# Editing a nanobody against a DUF1828 domain-containing protein

The site considered here, on a DUF1828 domain-containing protein, mixes aromatic rings with acidic side chains and exposed loop backbone. A binder has to cover the rings without stranding the polar groups around them, which need new partners as water is displaced.

Target sequence: MKKDEIELLGQAIGNYVAKSTKTIWVDKKTMQIATMMIDAYGDTVYVWVEEDGDHCRVSDGGRILFKLDPNEEDHELNETAEEIAVGSGYEFDEDHFEIYVDVDQQNLAQAVMKLAQLQVAISYLG

Starting nanobody (VHH) sequence: DVQLQASGGGSVQAGGSLRLSCVASQNITSFARLGWYRQVPGSQRERVALIQKVFIDYAGSVEGRFTISRDNAKNSIYLQMNNLKPEDSAVYYCRAAGKSAYWGQGTQVTVSS

Structure prediction before any mutation:
Amino acid sequence: MKKDEIELLGQAIGNYVAKSTKTIWVDKKTMQIATMMIDAYGDTVYVWVEEDGDHCRVSDGGRILFKLDPNEEDHELNETAEEIAVGSGYEFDEDHFEIYVDVDQQNLAQAVMKLAQLQVAISYLG
Amino acid sequence: DVQLQASGGGSVQAGGSLRLSCVASQNITSFARLGWYRQVPGSQRERVALIQKVFIDYAGSVEGRFTISRDNAKNSIYLQMNNLKPEDSAVYYCRAAGKSAYWGQGTQVTVSS
């Protein structure tokens, strides 16, 4: 494989990710992002971004724990998901079953993609 | 501690519509999950529709026919049920959940063919 072909492959991968990412506004401050990631259920992984001035909250909306434990009965599962999230530098809201982080604009894309990856990982706890 | 009062059930012919209401004794914005469930005697209670902050989820059997909504000012949750089928007959329960889960007492929906 030639040097030029390796660099073009890198660009092609980046373009594929860009084309596979869908964004819509769901209200005045909140964007829904359909990522290219697929979880253990075969479902598209979504991330939500809520704007608040100069910073943004990046959140899974509580969706992954809703899929795994919709009746709030498995405390050990919730605790494991929290440990995984916190270990990755995210926050966990126990009252809303939500994994989130607050970041500035320059860190937004990385936070979105890492949270999508976290949801995939957590989805396999089921 | 938290009370949910469900209403709006009744008898209707297939193809008809009903709107269920559920009034909470506390501010519904304090709950992570708001939803409607239904149960036929001898079966487990099944989730019909749910609102969580950023998304709404419907059971596949009701998608496109049922719409969940909320009115925060009235502390109320609604279920608009259109194009009703006999298999939709059940007791419908509203639910509000966060740290703890609370159930309404149920309202009967009966759909005749």

All structures and effects on binding are computed, and none has been tested experimentally. Numbering is sequential along each chain and follows no antibody scheme.

At the start, binder R33, R47, L50, F55 and D57 surround target F66, while binder V54 and F55 lie against target W48. Binder R33 and R95 form salt bridges with target E72, as binder K53 does with target E98. Each step edits the best binder so far, called the reference. Residues belong to the binder unless assigned to the target.

## Step 1: A32→N

In the prediction, A32→N seems to hurt binding badly. A32, in CDR1, rests against target H96 and F97, whereas the variant has no reliable placement. The larger, polar amide may not fit where a methyl group does.

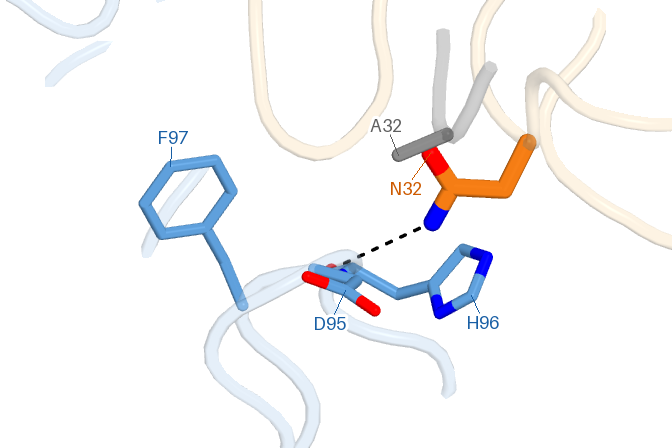
A32→N near target D95, H96 and F97, with the old side chain gray, the new one orange and target residues blue. Throughout, dashed lines are the polar contacts of just the one model drawn; a bond that most other predictions lack is treated as absent in the text.

## Step 2: L50→S, F55→Y and A97→G

In terms of predicted binding, L50→S with F55→Y and A97→G falls behind the reference. L50 and F55 cover target F66, and A97 grazes target E72. The new contacts are uncertain. Losing leucine's nonpolar surface is a plausible cost, but the edits cannot be separated.

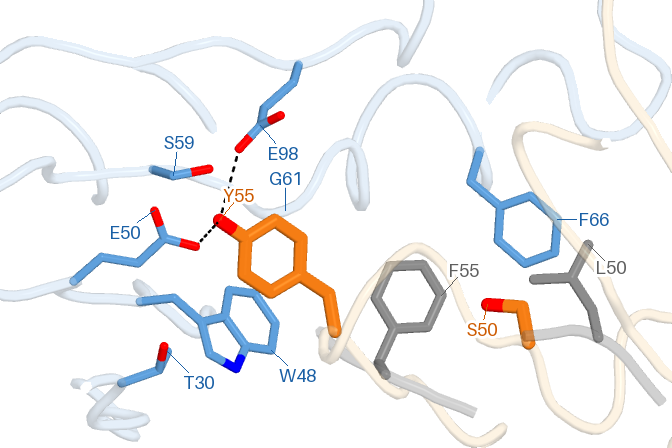
F55→Y and L50→S near target W48, G61 and F66.

## Step 3: A32→S, F55→W and K99→R

Introduced together, A32→S, F55→W and K99→R are a large setback for modeled binding. No dependable pose emerges. F55 normally meets target W48, R63 and F66, where an indole could be too bulky, although the edits beside target H96 and D95 could also be responsible.

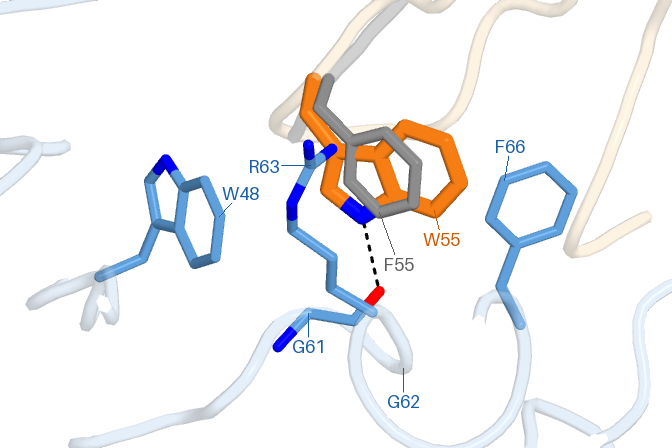
F55→W near target W48, R63 and F66.

## Step 4: A101→P

If we introduce A101→P, we see looser predicted binding. A101 only brushes target E72, and the variant's position is unresolved, so contacts explain little. Proline restricts the backbone and removes an amide hydrogen, which may disturb CDR3.

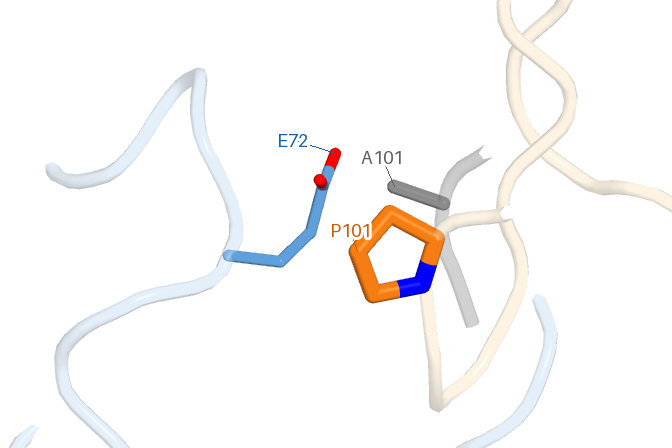
A101→P near target E72.

## Step 5: Q52→S, F55→Y and A97→S

With Q52→S, F55→Y and A97→S, computed binding deteriorates sharply. Q52 hydrogen-bonds to the backbone of target G61 and H96, which the shorter serine may not reach. With several edits and no trustworthy pose, this remains an inference.

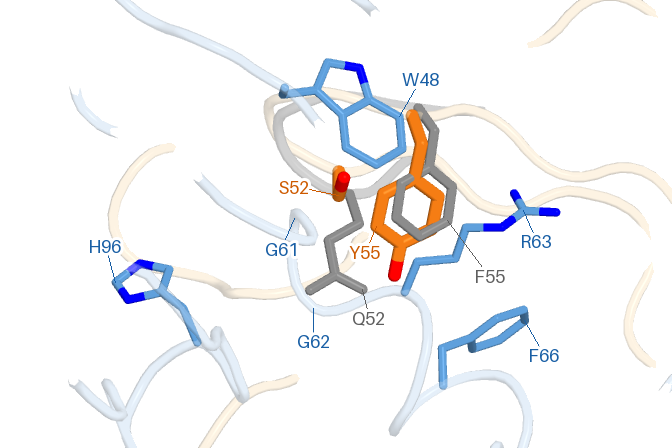
F55→Y and Q52→S near target W48, G61, F66 and H96.

## Step 6: A32→V

A32→V seems to hurt predicted binding severely. Alanine's contact with target H96 and F97 gives way to an ill-defined complex. Since nonpolar valine and polar asparagine both fare badly, size is the likelier constraint.

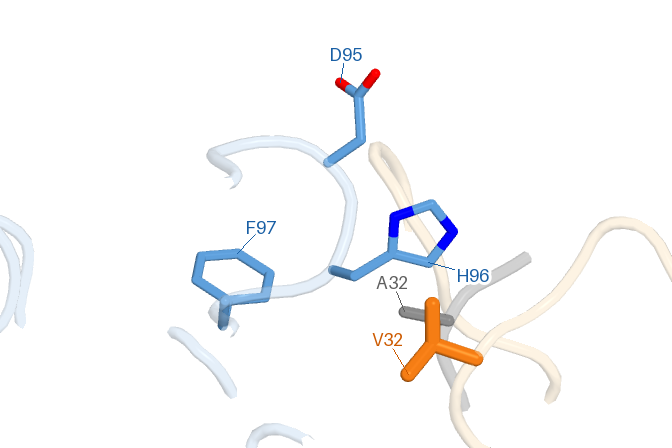
A32→V near target D95, H96 and F97.

## Step 7: F55→Y and G98→S

For modeled binding, F55→Y with G98→S is a large loss. The variant cannot be placed reliably. Tyrosine adds a hydroxyl to the ring lying against target W48 and F66, while serine enlarges a glycine that skims target D95 and F97. Either could be at fault on this evidence.

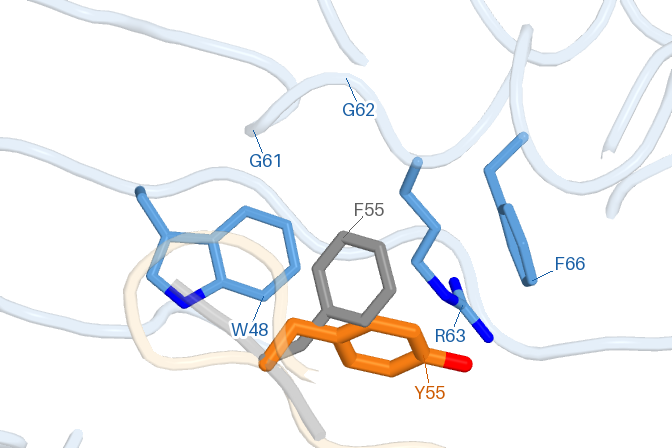
F55→Y near target W48, R63 and F66.

## Step 8: D57→E, A97→S and G98→Y

In this binder, D57→E, A97→S and G98→Y are a major predicted setback. D57 lies against target F66, and the CDR3 pair lightly touches target E72, D95 and F97. Tyrosine in place of glycine could crowd that edge, but the pose is too uncertain to tell.

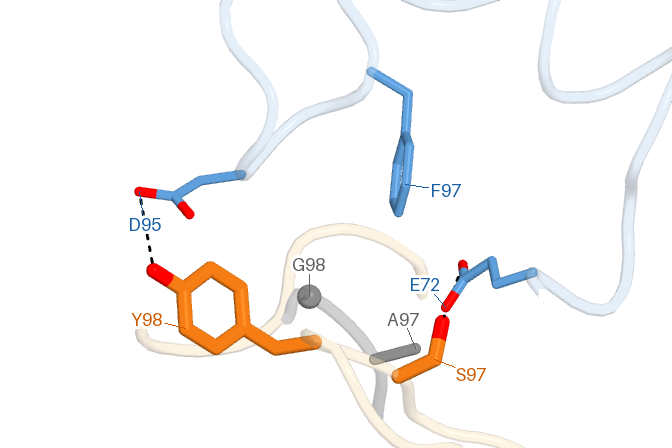
G98→Y and A97→S near target E72, D95 and F97.

## Step 9: R95→G and K99→L

If we introduce R95→G and K99→L, we expect much looser binding. R95 pairs with target E72, and K99 rests on target D95. No convincing complex remains, plausibly because positive charge is withdrawn from an acidic surface.

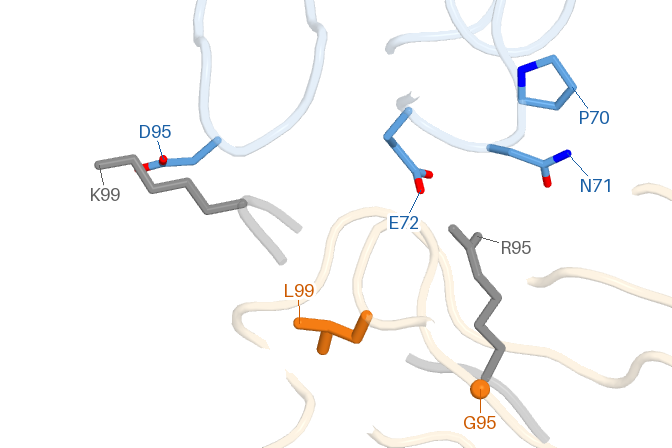
K99→L and R95→G near target E72 and D95, with the variant laid onto the earlier design's pose.

## Step 10: R33→H and K99→N

With R33→H and K99→N, modeled binding drops far below the reference. R33 lies against target F66 and F97 while pairing with target E72. Histidine, shorter and mostly neutral, is unlikely to do both jobs, though K99 also loses its charge and the new geometry is unsettled.

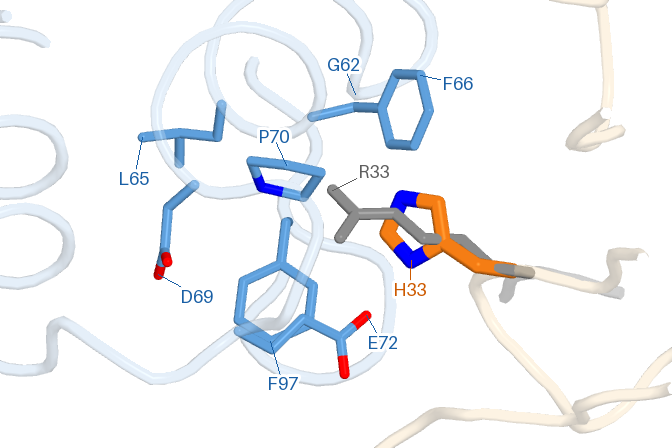
R33→H near target F66, E72 and F97.

## Step 11: R33→Y, R95→K and G98→R

Together, R33→Y, R95→K and G98→R seem very harmful to predicted binding. Both arginines that pair with target E72 are replaced, and no clear pose results. Net charge is unchanged, suggesting that the shape and placement of the charged groups matter.

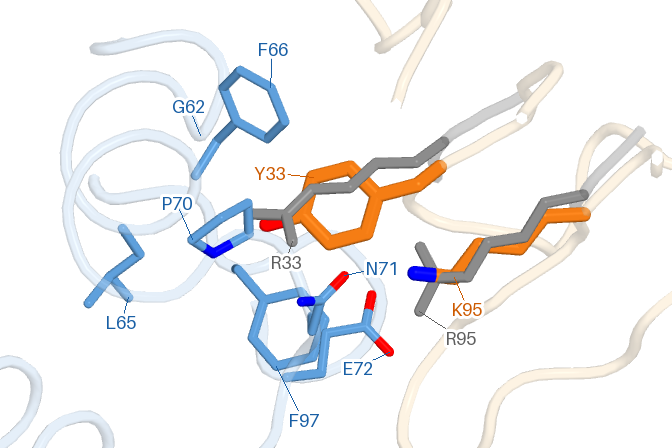
R33→Y and R95→K near target F66, E72 and F97.

## Step 12: G98→S and S100→E

In terms of predicted binding, G98→S with S100→E improves on the reference, and both edits are carried forward. S98 keeps glycine's light contact with target D95 and F97 and also grazes target E72. Position 100 has no lasting contact before or after. Between them, K99 gains a salt bridge with target E94, so the benefit may come from a rearranged loop. Tolerance of S98 also shifts suspicion in step 7 toward F55→Y.

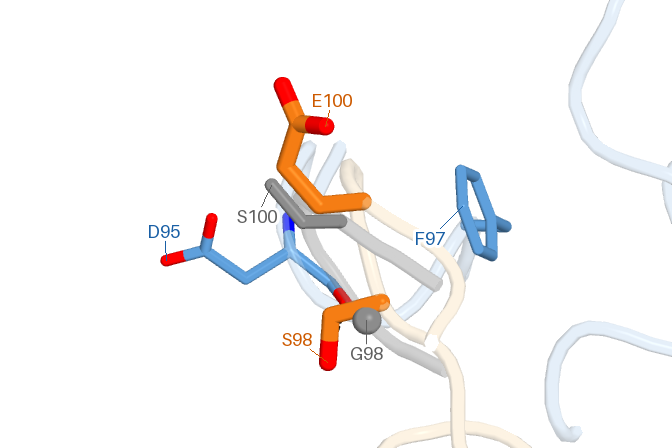
G98→S and S100→E with target D95 and F97.

## Step 13: Y58→F

Introduced alone, Y58→F is about neutral for computed binding and is not kept. Neither ring steadily touches the target, so the hydroxyl appears dispensable. F55 loses its contact with target W48 at no evident net cost.

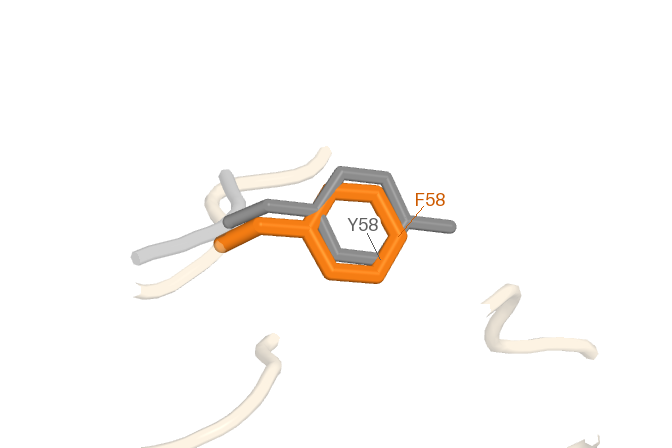
Y58→F, with no target residue close enough to be drawn.

## Step 14: V54→N

If we introduce V54→N, we see tighter predicted binding, and this variant becomes the reference. Both side chains lie against target W48, so the contacts do not explain the gain. An amide may better suit the polar surroundings, which include target T30.

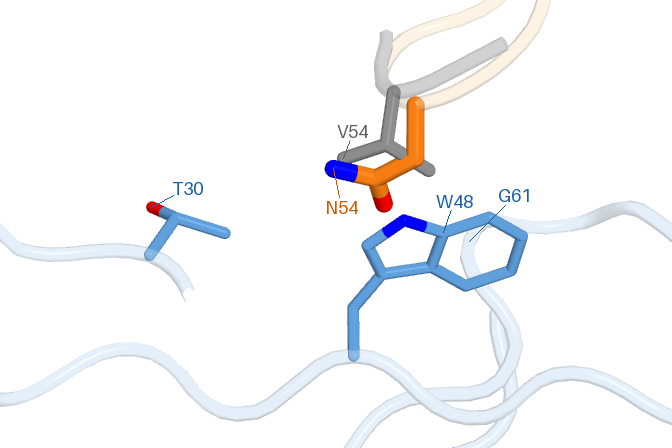
V54→N near target T30, W48 and G61.

## Step 15: Q52→T, K53→N and R95→L

With Q52→T, K53→N and R95→L, predicted binding deteriorates greatly. In the reference, Q52 and R95 hydrogen-bond to the backbone of target H96 and N71 respectively, and K53 and R95 pair with target E98 and E72. The variant finds no secure pose, probably because shorter, neutral side chains cannot sustain this network.

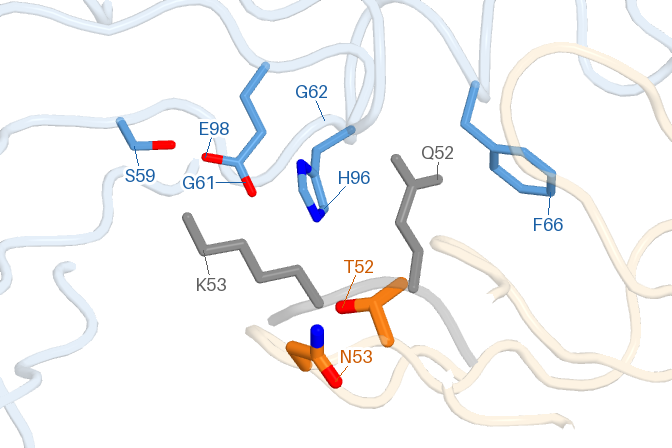
Q52→T and K53→N near target G62, H96 and E98.

## Step 16: N54→V, D57→Q and A101→S

N54→V, D57→Q and A101→S seem to hurt modeled binding substantially. The original residues touch target W48, F66 and, faintly, E72, while their replacements cannot be located with confidence. Undoing step 14 probably contributes, but its share is unknown.

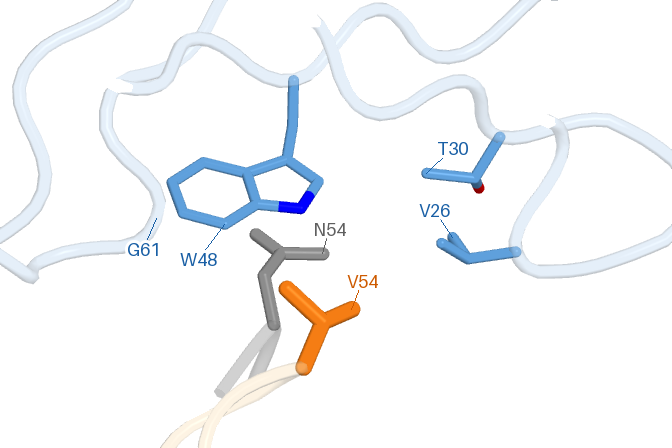
N54→V near target T30, W48 and G61.

## Step 17: R33→Y, D57→K and S98→V

For predicted binding, R33→Y with D57→K and S98→V ranks far behind the reference. There, R33 supplements its salt bridge with hydrogen bonds to the backbone of target D69 and P70, S98 bonds to the backbone of target D95, and D57 meets target F66. The variant's pose is doubtful, but lost polar contacts are a reasonable explanation.

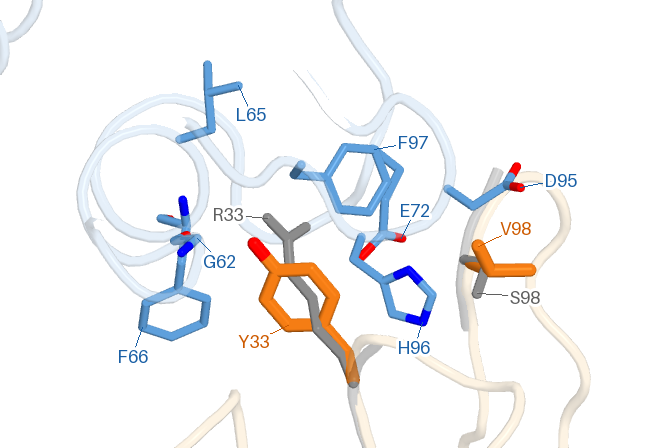
R33→Y and S98→V near target F66, E72 and D95, with the variant laid onto the earlier design's pose.

## Step 18: D57→F

Introduced by itself, D57→F is a severe setback for computed binding. A ring might seem a better partner for target F66 than aspartate, yet no credible complex emerges. With its present neighbors, position 57 may lack room for one.

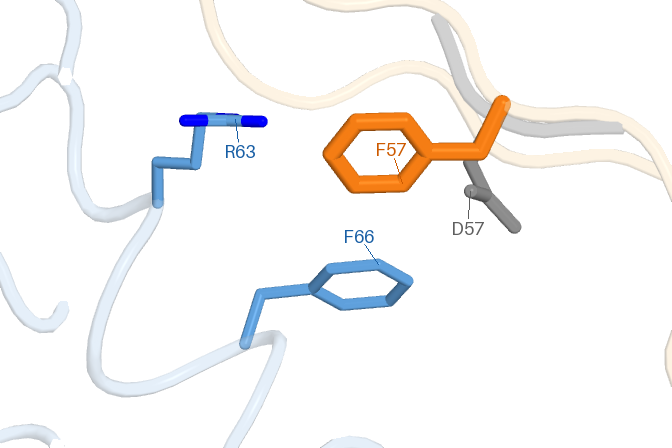
D57→F near target R63 and F66, with the variant laid onto the earlier design's pose.

## Step 19: I56→A, D57→F and Y58→F

If we introduce I56→A, D57→F and Y58→F, we see tighter predicted binding, and all three are kept. The pose shifts. Where D57 meets only target F66, F57 spreads across target W48, G61, G62, R63 and F66, a patch whose glycines let a flat ring approach closely. Position 56 still makes no steady contact, and F58 now brushes target F66.

Elsewhere, A32 trades target F97 for target D95. R33 leaves target F66 and moves a backbone hydrogen bond from target D69 to target D95, while Y37 gains one to target P70.

The contrast with step 18 shows that F57 depends on one or both neighboring edits. Trimming I56 may let CDR2 adjust, but that edit is never tested alone.

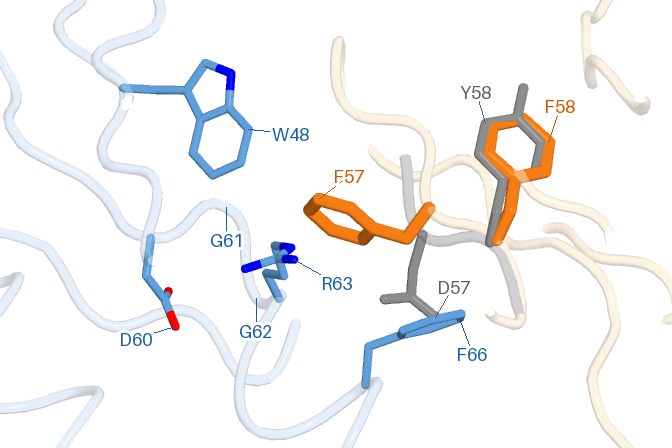
D57→F and Y58→F near target W48, G61, G62, R63 and F66, with the old binder laid onto the new pose.

## The design with V54→N, I56→A, D57→F, Y58→F, G98→S and S100→E

The design from step 19 is the best overall, with a confidently modeled interface and far better predicted binding than the start.

Final sequence: DVQLQASGGGSVQAGGSLRLSCVASQNITSFARLGWYRQVPGSQRERVALIQKNFAFFAGSVEGRFTISRDNAKNSIYLQMNNLKPEDSAVYYCRAASKEAYWGQGTQVTVSS

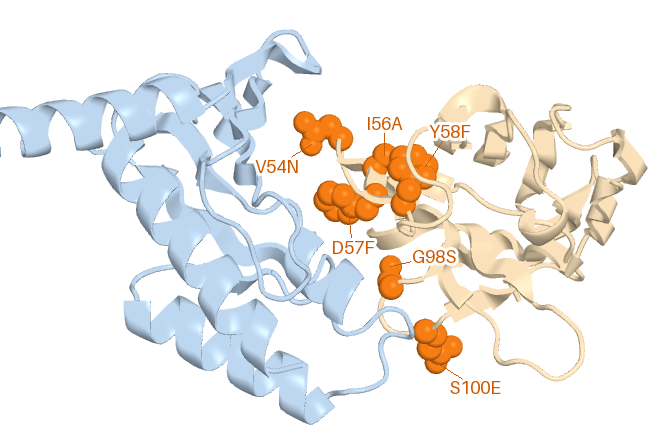
The whole final complex, with the target pale blue, the binder pale orange and side chains that differ from the start as orange spheres.

## What this target wants from a binder

The predictions favor nonpolar cover for target W48 and F66, supplied by L50, F55 and F57, the last favored only in the company of A56 and F58. Around this core they favor well-placed positive charges: R33, R95 and framework R47 pair with target E72, and K53 pairs with target E98, despite the nearby like charge of target R57.

Hydrogen bonds complete the modeled interface. Q52 reaches the backbone of target G61 and H96, Y37 and R47 reach that of target P70, and N54 now bonds to target D27 and T30. S98 and E100 are favored as a pair, perhaps through loop shape.

The predictions disfavor enlarging A32, placing proline at 101 and introducing F57 alone. Every variant that replaces R33, Q52, F55 or R95 also loses ground, always alongside other edits, so keeping those residues is prudent although their individual contributions remain unresolved.